# Reading a minibinder's interface with a DinB-like domain-containing protein

The target is a DinB-like domain-containing protein.

Target sequence: MDLVLQQLQREIGEGLSGLDATQTQLRPSDDATRWSIQQIVEHLLLTYASTCGVFEARIEKKTPTKARPTMRQRAAQWLVLGVGYFPSGVKAPVGVMPGVVEVALSGEELTERAREALERLDRLAVEAERLFGRGRSVSHGVLGPLHVMQWRRFHLVHGEHHLKQVRAIRRANGL

Starting binder: SADEFHLAIFQLILQIGDESEESGDLRAFFRAALPMLEDFARELKDRGDDEEAEEIRRQIRRMIDVAREELRD

Predicted structure:
Amino acid sequence: MDLVLQQLQREIGEGLSGLDATQTQLRPSDDATRWSIQQIVEHLLLTYASTCGVFEARIEKKTPTKARPTMRQRAAQWLVLGVGYFPSGVKAPVGVMPGVVEVALSGEELTERAREALERLDRLAVEAERLFGRGRSVSHGVLGPLHVMQWRRFHLVHGEHHLKQVRAIRRANGL
Amino acid sequence: SADEFHLAIFQLILQIGDESEESGDLRAFFRAALPMLEDFARELKDRGDDEEAEEIRRQIRRMIDVAREELRD
Repeated sequence: MDLVLQQLQREIGEGLSGLDATQTQLRPSDDATRWSIQQIVEHLLLTYASTCGVFEARIEKKTPTKARPTMRQRAAQWLVLGVGYFPSGVKAPVGVMPGVVEVALSGEELTERAREALERLDRLAVEAERLFGRGRSVSHGVLGPLHVMQWRRFHLVHGEHHLKQVRAIRRANGL
Repeated sequence: SADEFHLAIFQLILQIGDESEESGDLRAFFRAALPMLEDFARELKDRGDDEEAEEIRRQIRRMIDVAREELRD
């Protein structure tokens, strides 16, 4: 697995360490409309699956995106990929919104699901690089066209952003 | 609120990106963005010392540092 995705996997495991299935249902204490720890992780899993879908579609067609980023998209890329800044309060797209939790999962179970999802993402990222080279782009819905290595960095920055939310929930609950 | 502040910064940076479209030049973007970020940093000095205020100041400082590095030659 690429070193960037390995780092993300380690950070997810550390952020969820020691949580049982009841503790992963915790939310920010004053807002029942906010995501639980499990919902935050499921959002991450949906974003990995979404990227896998984008890579699979481009691999199937054997063509990278032809689009170049606009200056608006380059500014967004600079904030997220260059600075590591992910703005709080931006709503997730509907396709990556977590659902209602049907089965509570422990931190260990969620960590294992993240490991599996990131291994799949890594395999598809390696295949996309093999077919398109290191300079070819696959489009992100918000940031515009990204090289495969920029996709890996996006997921690290996005993952770290949400892991701050997990840590805040843990601190508020003495965990 | 902090969420509204983060969204305002994000939208402002995107707007400067749009205004830089004609040149297509990232250096023009950074030259426009840097003074705006420096103004935000000055305004934030007086906002108090809680953890949320400190995190916002840290993020703005990071943006300034990266923008200055991009302009350095």

Every structure and binding effect described here is a computed prediction, with nothing measured in the lab.

## The target's Ser88 and Met71 patches

Q: If the binder's aspartate 3 changes to histidine and glutamate 21 to alanine, is it predicted to lose grip?

A: Yes, its modelled grip is far looser than that of the reference, the best design so far and for now the starting one. Asp3 hydrogen-bonds to the target's Ser88 and lies against Gly89, while Glu21 hydrogen-bonds to the backbone of the target's Met71. The variant has no reliable placement, and this step cannot separate the two substitutions.

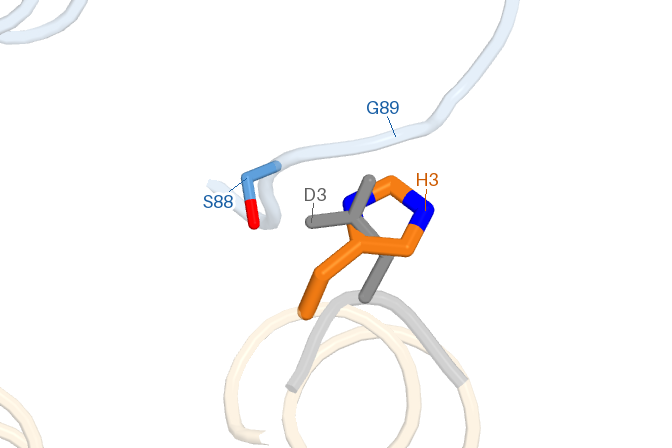
Aspartate 3 to histidine near Ser88 and Gly89, with the old side chain gray, the new one orange and target residues blue. Here and below, any dashes link polar atoms that lie close in one sampled model; some don't hold up in repeat predictions, and the text doesn't count them.

Q: With leucine 26 changed to methionine, does the modelled binder still hold on as well?

A: Yes, and it is predicted to hold better, so this becomes the reference. Like leucine, Met26 rests against the target's Met71 and Arg74. Elsewhere, the binder's Gly24 gains a backbone hydrogen bond to Arg74, and its Ile13 meets the target's Ala75. The flexible, unbranched methionine may let the surfaces settle together more comfortably.

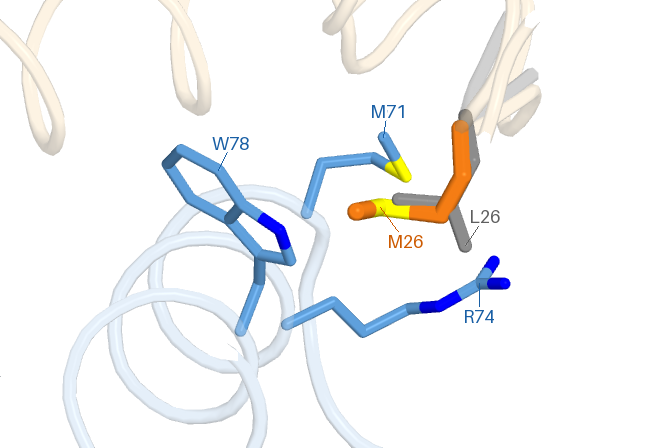
Leucine 26 to methionine beside the target's Met71, Arg74 and Trp78.

Q: Tell me if aspartate 3 to glycine, with serine 20 to histidine, compromises predicted binding.

A: No, computed binding is about the same, and the reference stays. Gly3 gives up the hydrogen bond to the target's Ser88, but the binder's His6 forms one instead, perhaps compensating. His20, like serine, only grazes the target's Met71. The binder's Phe10 and Glu21 also reach the target's Val142 and Thr70, respectively.

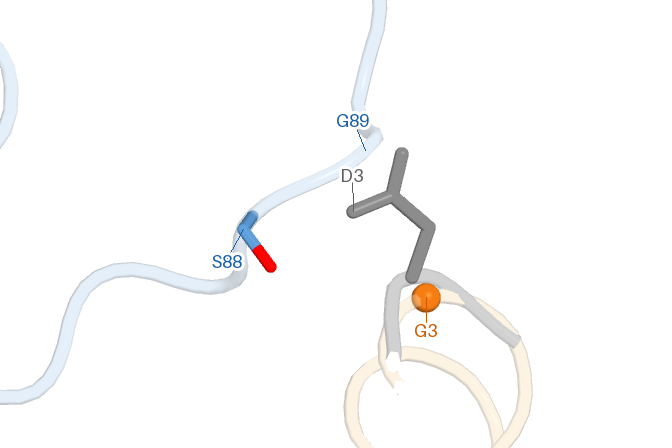
Aspartate 3 to glycine near the target's Ser88 and Gly89.

## The target surface from Arg72 to Tyr85

Q: Would changing methionine 63 to phenylalanine loosen the modelled grip?

A: Yes, the predicted loss is large, and Met63 stays. Both side chains touch the target's Leu79, Val83 and Tyr85, so the contacts alone don't explain it. A rigid ring may fit poorly where a methionine can bend.

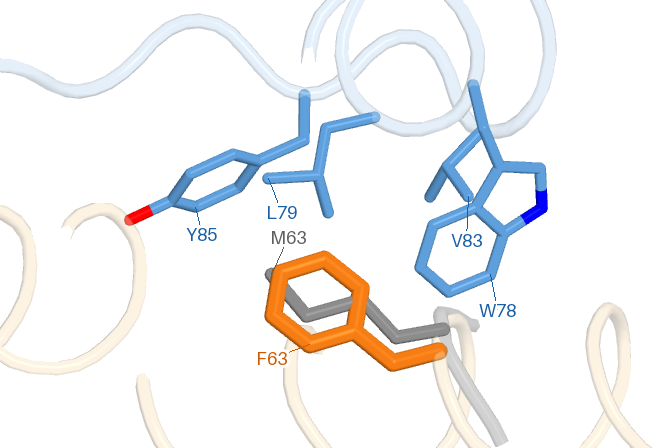
Methionine 63 to phenylalanine among the target's Trp78, Leu79, Val83 and Tyr85.

Q: After leucine 14 to tyrosine and arginine 62 to tryptophan, is the binder expected to hold as well?

A: No, its predicted hold is far weaker, and both are dropped. In the reference, Leu14 lies against the target's Arg72 and Ala76, and Arg62 against its Val83. The variant finds no dependable binding position. Either bulky ring could be crowding the interface.

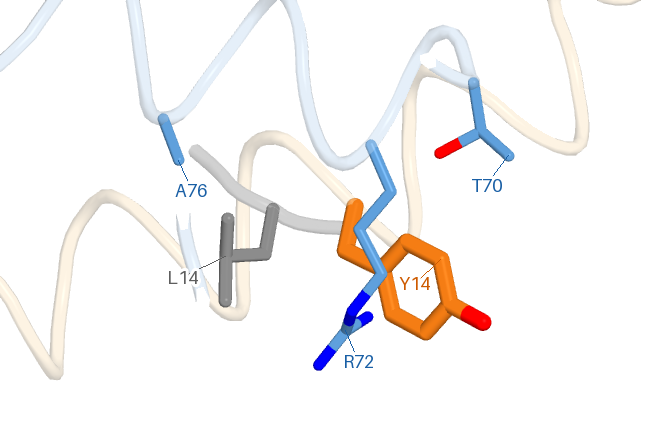
Leucine 14 to tyrosine, laid onto the reference's pose, with the target's Thr70, Arg72 and Ala76.

Q: Does leucine 14 to histidine compromise computed binding?

A: Yes, predicted binding suffers badly, so Leu14 stays. This single substitution is enough to leave the binder's placement uncertain. The target's Ala76 and the hydrocarbon stem of its Arg72 probably suit an aliphatic partner better than a ring carrying polar atoms, which would also fit the tyrosine result.

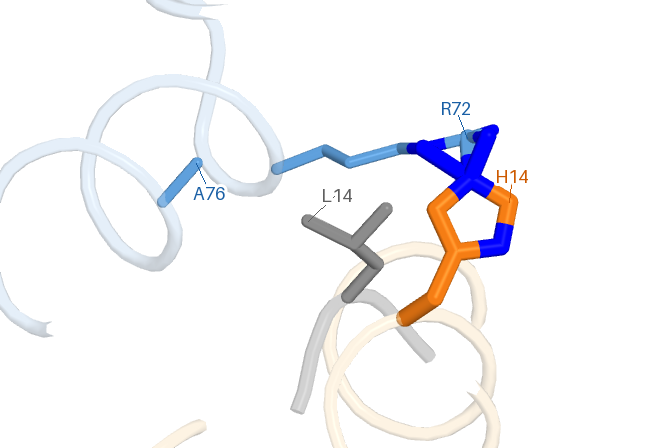
Leucine 14 to histidine beside the target's Arg72 and Ala76.

Q: If leucine 37 becomes isoleucine, does the binder lose grip in the prediction?

A: No, its expected grip is about the same, and the reference is unchanged. Leu37 only brushes the target's Trp78, whereas Ile37 settles against it. Closer contact here brings no clear benefit, perhaps because the binder's Phe29, Phe30 and Val66 already cover that ring.

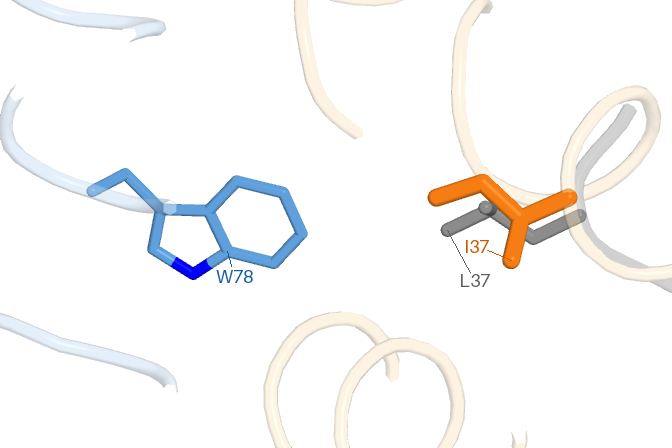
Leucine 37 to isoleucine next to the target's Trp78.

## Along the binder's first helix

Q: With phenylalanine 10 to valine and serine 20 to histidine, does the modelled binder hold as well as before?

A: Yes, and its predicted hold improves, so both substitutions enter the reference. Phe10 touches the target's Leu79, Pro87 and Val90, while the smaller Val10 sits against Tyr85 and Pro87. His20 still only skims the target's Met71, though the binder's Glu21 again picks up Thr70.

The gain comes even though the binder's His6 loses its backbone hydrogen bond to the target's Tyr85, and its Ile13 leaves Ala75. A compact side chain may suit the target's loop, but neither substitution is tested alone, so the credit belongs to the pair.

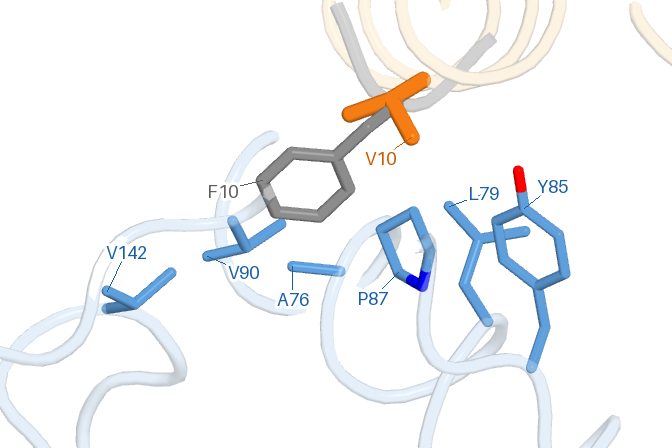
Phenylalanine 10 to valine amid the target's Ala76, Leu79, Tyr85, Pro87, Val90 and Val142.

Q: Tell me whether valine 10 to glutamine compromises binding in the model.

A: Yes, predicted binding is weaker, and Val10 stays. Gln10 keeps the target's Pro87 but loses Tyr85, and the salt bridge from the binder's Glu55 to the target's Lys164 disappears. A polar amide is probably a poorer match for these rings than a hydrophobic side chain.

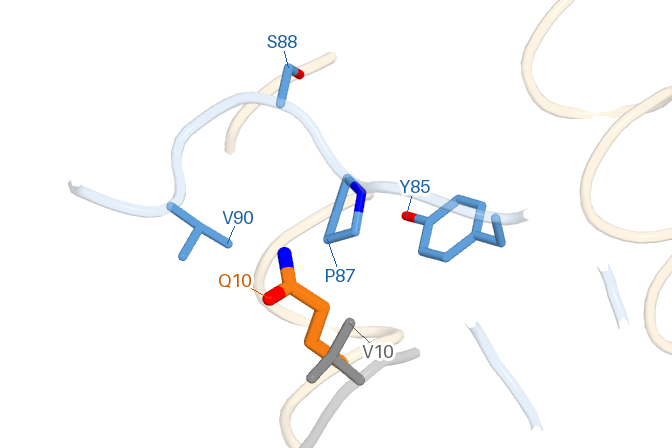
Valine 10 to glutamine near the target's Tyr85, Pro87, Ser88 and Val90.

Q: If glutamate 21 is changed to arginine, would the computed grip slacken?

A: Yes, it is predicted to loosen, so Glu21 stays. Glutamate nestles against the target's Thr70 and Met71 and hydrogen-bonds to the Met71 backbone, while arginine makes only glancing contact with Met71. A carboxylate can accept a hydrogen bond from a backbone NH, which arginine's side chain cannot. Positive charge may also be unwelcome near the target's Arg72 and Arg74.

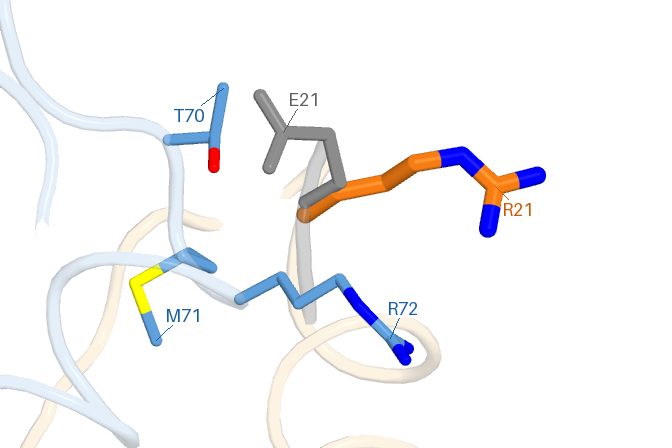
Glutamate 21 to arginine by the target's Thr70, Met71 and Arg72.

## Around the target's Trp78 and Arg72

Q: Is the phenylalanine 30 to valine variant expected to hold on as well as the reference?

A: Yes, about as well in the prediction, and the reference keeps Phe30. Val30 still touches the target's Trp78, and the binder's Met26 and Leu37 now meet that ring too. These neighbours may make up for the smaller side chain.

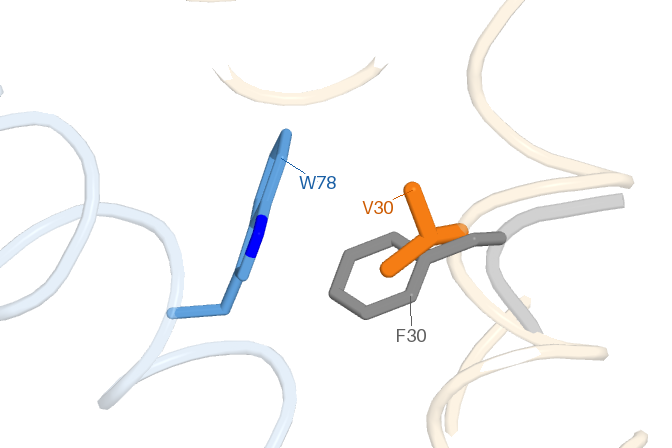
Phenylalanine 30 to valine against the target's Trp78.

Q: Do glutamine 11 to tyrosine and methionine 63 to phenylalanine together compromise modelled binding?

A: Yes, predicted binding falls sharply, and neither is kept. Position 11 makes no lasting target contact with either side chain, and Phe63 retains the target's Leu79, Val83 and Tyr85. Since Phe63 alone causes a large loss in an earlier step, it is the likelier cause.

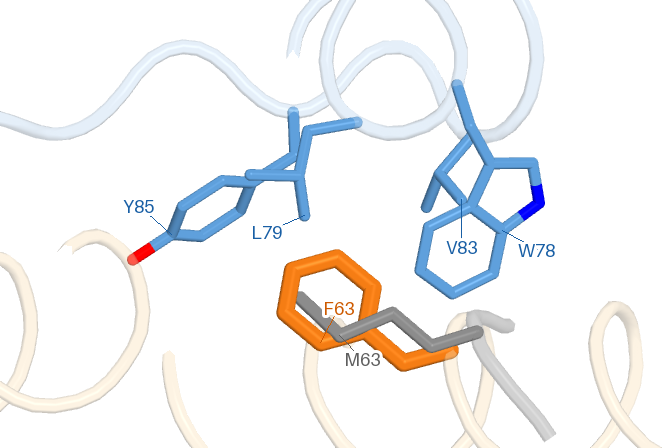
Methionine 63 to phenylalanine with the target's Trp78, Leu79, Val83 and Tyr85.

Q: Would aspartate 18 to proline cost the binder its predicted grip?

A: Yes, the modelled grip is much looser, and Asp18 stays. Aspartate lies against the target's Arg72 and forms a salt bridge with it, whereas the proline variant cannot be placed with confidence. Proline removes the charge and also lacks the backbone NH that a helix relies on, so both pairing and shape may suffer.

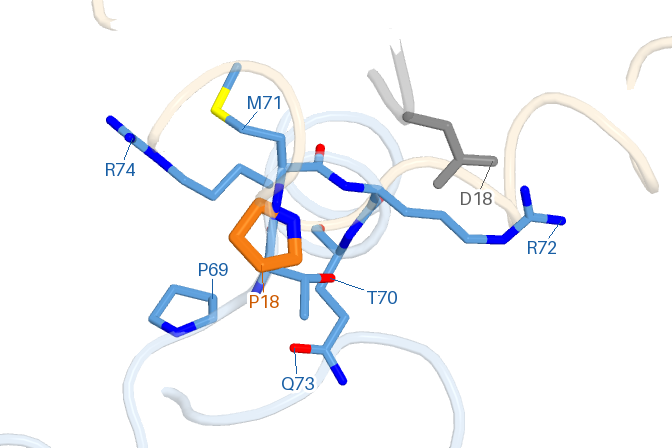
Aspartate 18 to proline, laid onto the reference's pose, beside the target's stretch from Pro69 to Arg74.

Q: With phenylalanine 29 changed to tryptophan, does the computed hold match the reference's?

A: No, it is predicted to hold less well, so Phe29 stays. Trp29 keeps the target's Ala75 and Trp78 and adds Met71, so touching more is no guarantee of improvement. The binder's Val10 loses the target's Tyr85, but that also happens in the neutral Val30 variant. The larger ring may simply fit less neatly.

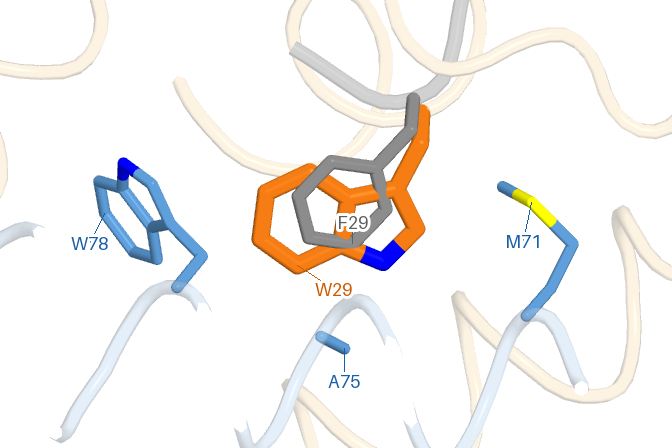
Phenylalanine 29 to tryptophan beside the target's Met71, Ala75 and Trp78.

## Around the target's Leu79

Q: Tell me if glutamate 21 to threonine, with methionine 63 to valine, compromises expected binding.

A: Yes, the predicted loss is large, and both are discarded. Thr21 loses the target's Thr70 and the hydrogen bond to Met71, while Val63 trades the target's Val83 for Trp78. The binder's Val10, Ile13 and Phe29 also slip off the target's Tyr85, Leu79 and Trp78, respectively. Both new side chains may be too short, though their shares cannot be separated.

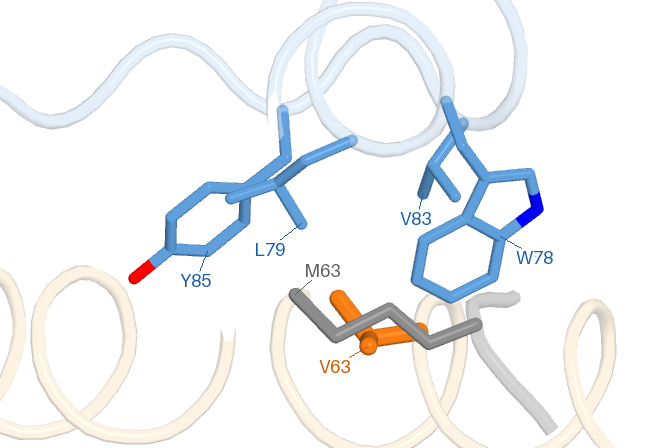
Methionine 63 to valine among the target's Trp78, Leu79, Val83 and Tyr85.

Q: If valine 10 returns to phenylalanine and methionine 63 becomes phenylalanine, does the modelled grip loosen?

A: Yes, it is predicted to loosen greatly, and the reference stands. Phe10 keeps the target's Pro87 and exchanges Tyr85 for Leu79 and Val142, while Phe63 has the same partners as methionine. Every variant carrying Phe63 fares much worse, so this step says little about position 10.

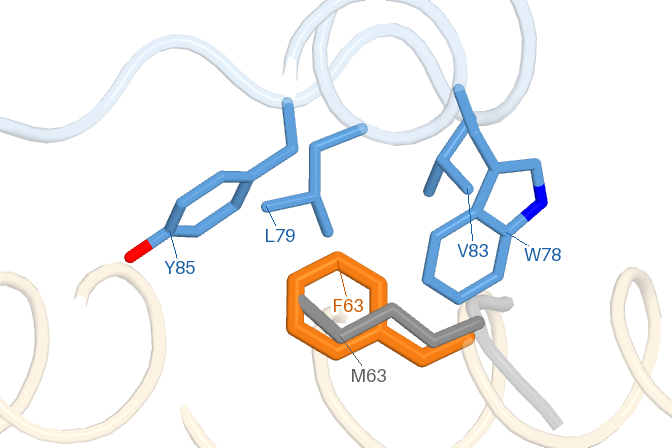
Methionine 63 to phenylalanine, shown with the target's Trp78, Leu79, Val83 and Tyr85.

Q: After isoleucine 13 to tyrosine, is the binder predicted to hold on as well as before?

A: No, its computed hold is far poorer, and Ile13 stays. Isoleucine rests against the target's Leu79, but the tyrosine variant has no trustworthy bound arrangement. A long ring with a hydroxyl tip is probably too large or too polar for this hydrophobic spot.

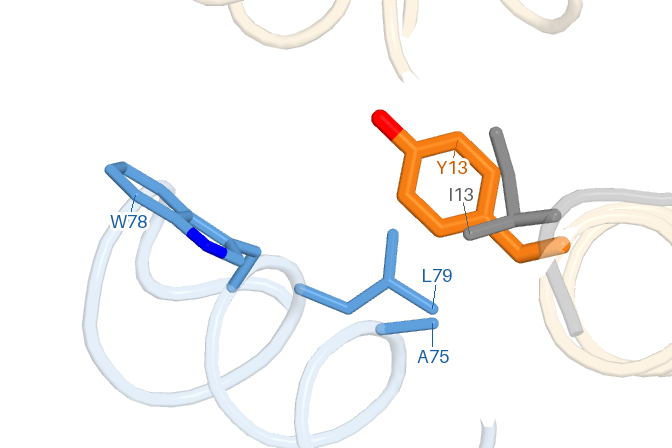
Isoleucine 13 to tyrosine near the target's Ala75, Trp78 and Leu79.

## The whole interface

The best design carries leucine 26 to methionine, phenylalanine 10 to valine and serine 20 to histidine. Its interface is modelled with confidence, and it is predicted to bind far better than the starting design.

Final binder: SADEFHLAIVQLILQIGDEHEESGDMRAFFRAALPMLEDFARELKDRGDDEEAEEIRRQIRRMIDVAREELRD

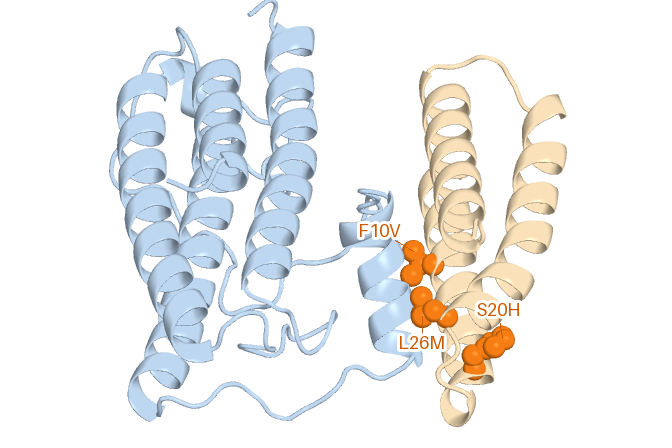
The final complex, with the target pale blue, the binder pale orange and the side chains that differ from the start as orange spheres.

## What this target wants

The predictions favor well-fitted hydrophobic side chains along the target's surface from Met71 to Pro87. On the binder, that means aliphatic Ile13 against Leu79 and Leu14 against Arg72 and Ala76, with Phe29 over Ala75 and Trp78. Flexible methionine is favored at position 26, beside Met71 and Arg74, and at position 63, among Leu79, Val83 and Tyr85. Valine at position 10, adopted together with His20, suits Tyr85 and Pro87.

Around that core, the predictions favor keeping the binder's acids: Asp18 for the target's Arg72 and Glu21 for its Met71 backbone. Positions 30 and 37 tolerate the hydrophobic alternatives tried, and Asp3 appears dispensable, at least alongside His20.

The substitutions to avoid, on these predictions, are tyrosine at 13, histidine at 14, tryptophan at 29, phenylalanine at 63, glutamine at 10, proline at 18 and arginine at 21. For this target, fit appears to matter more than added bulk.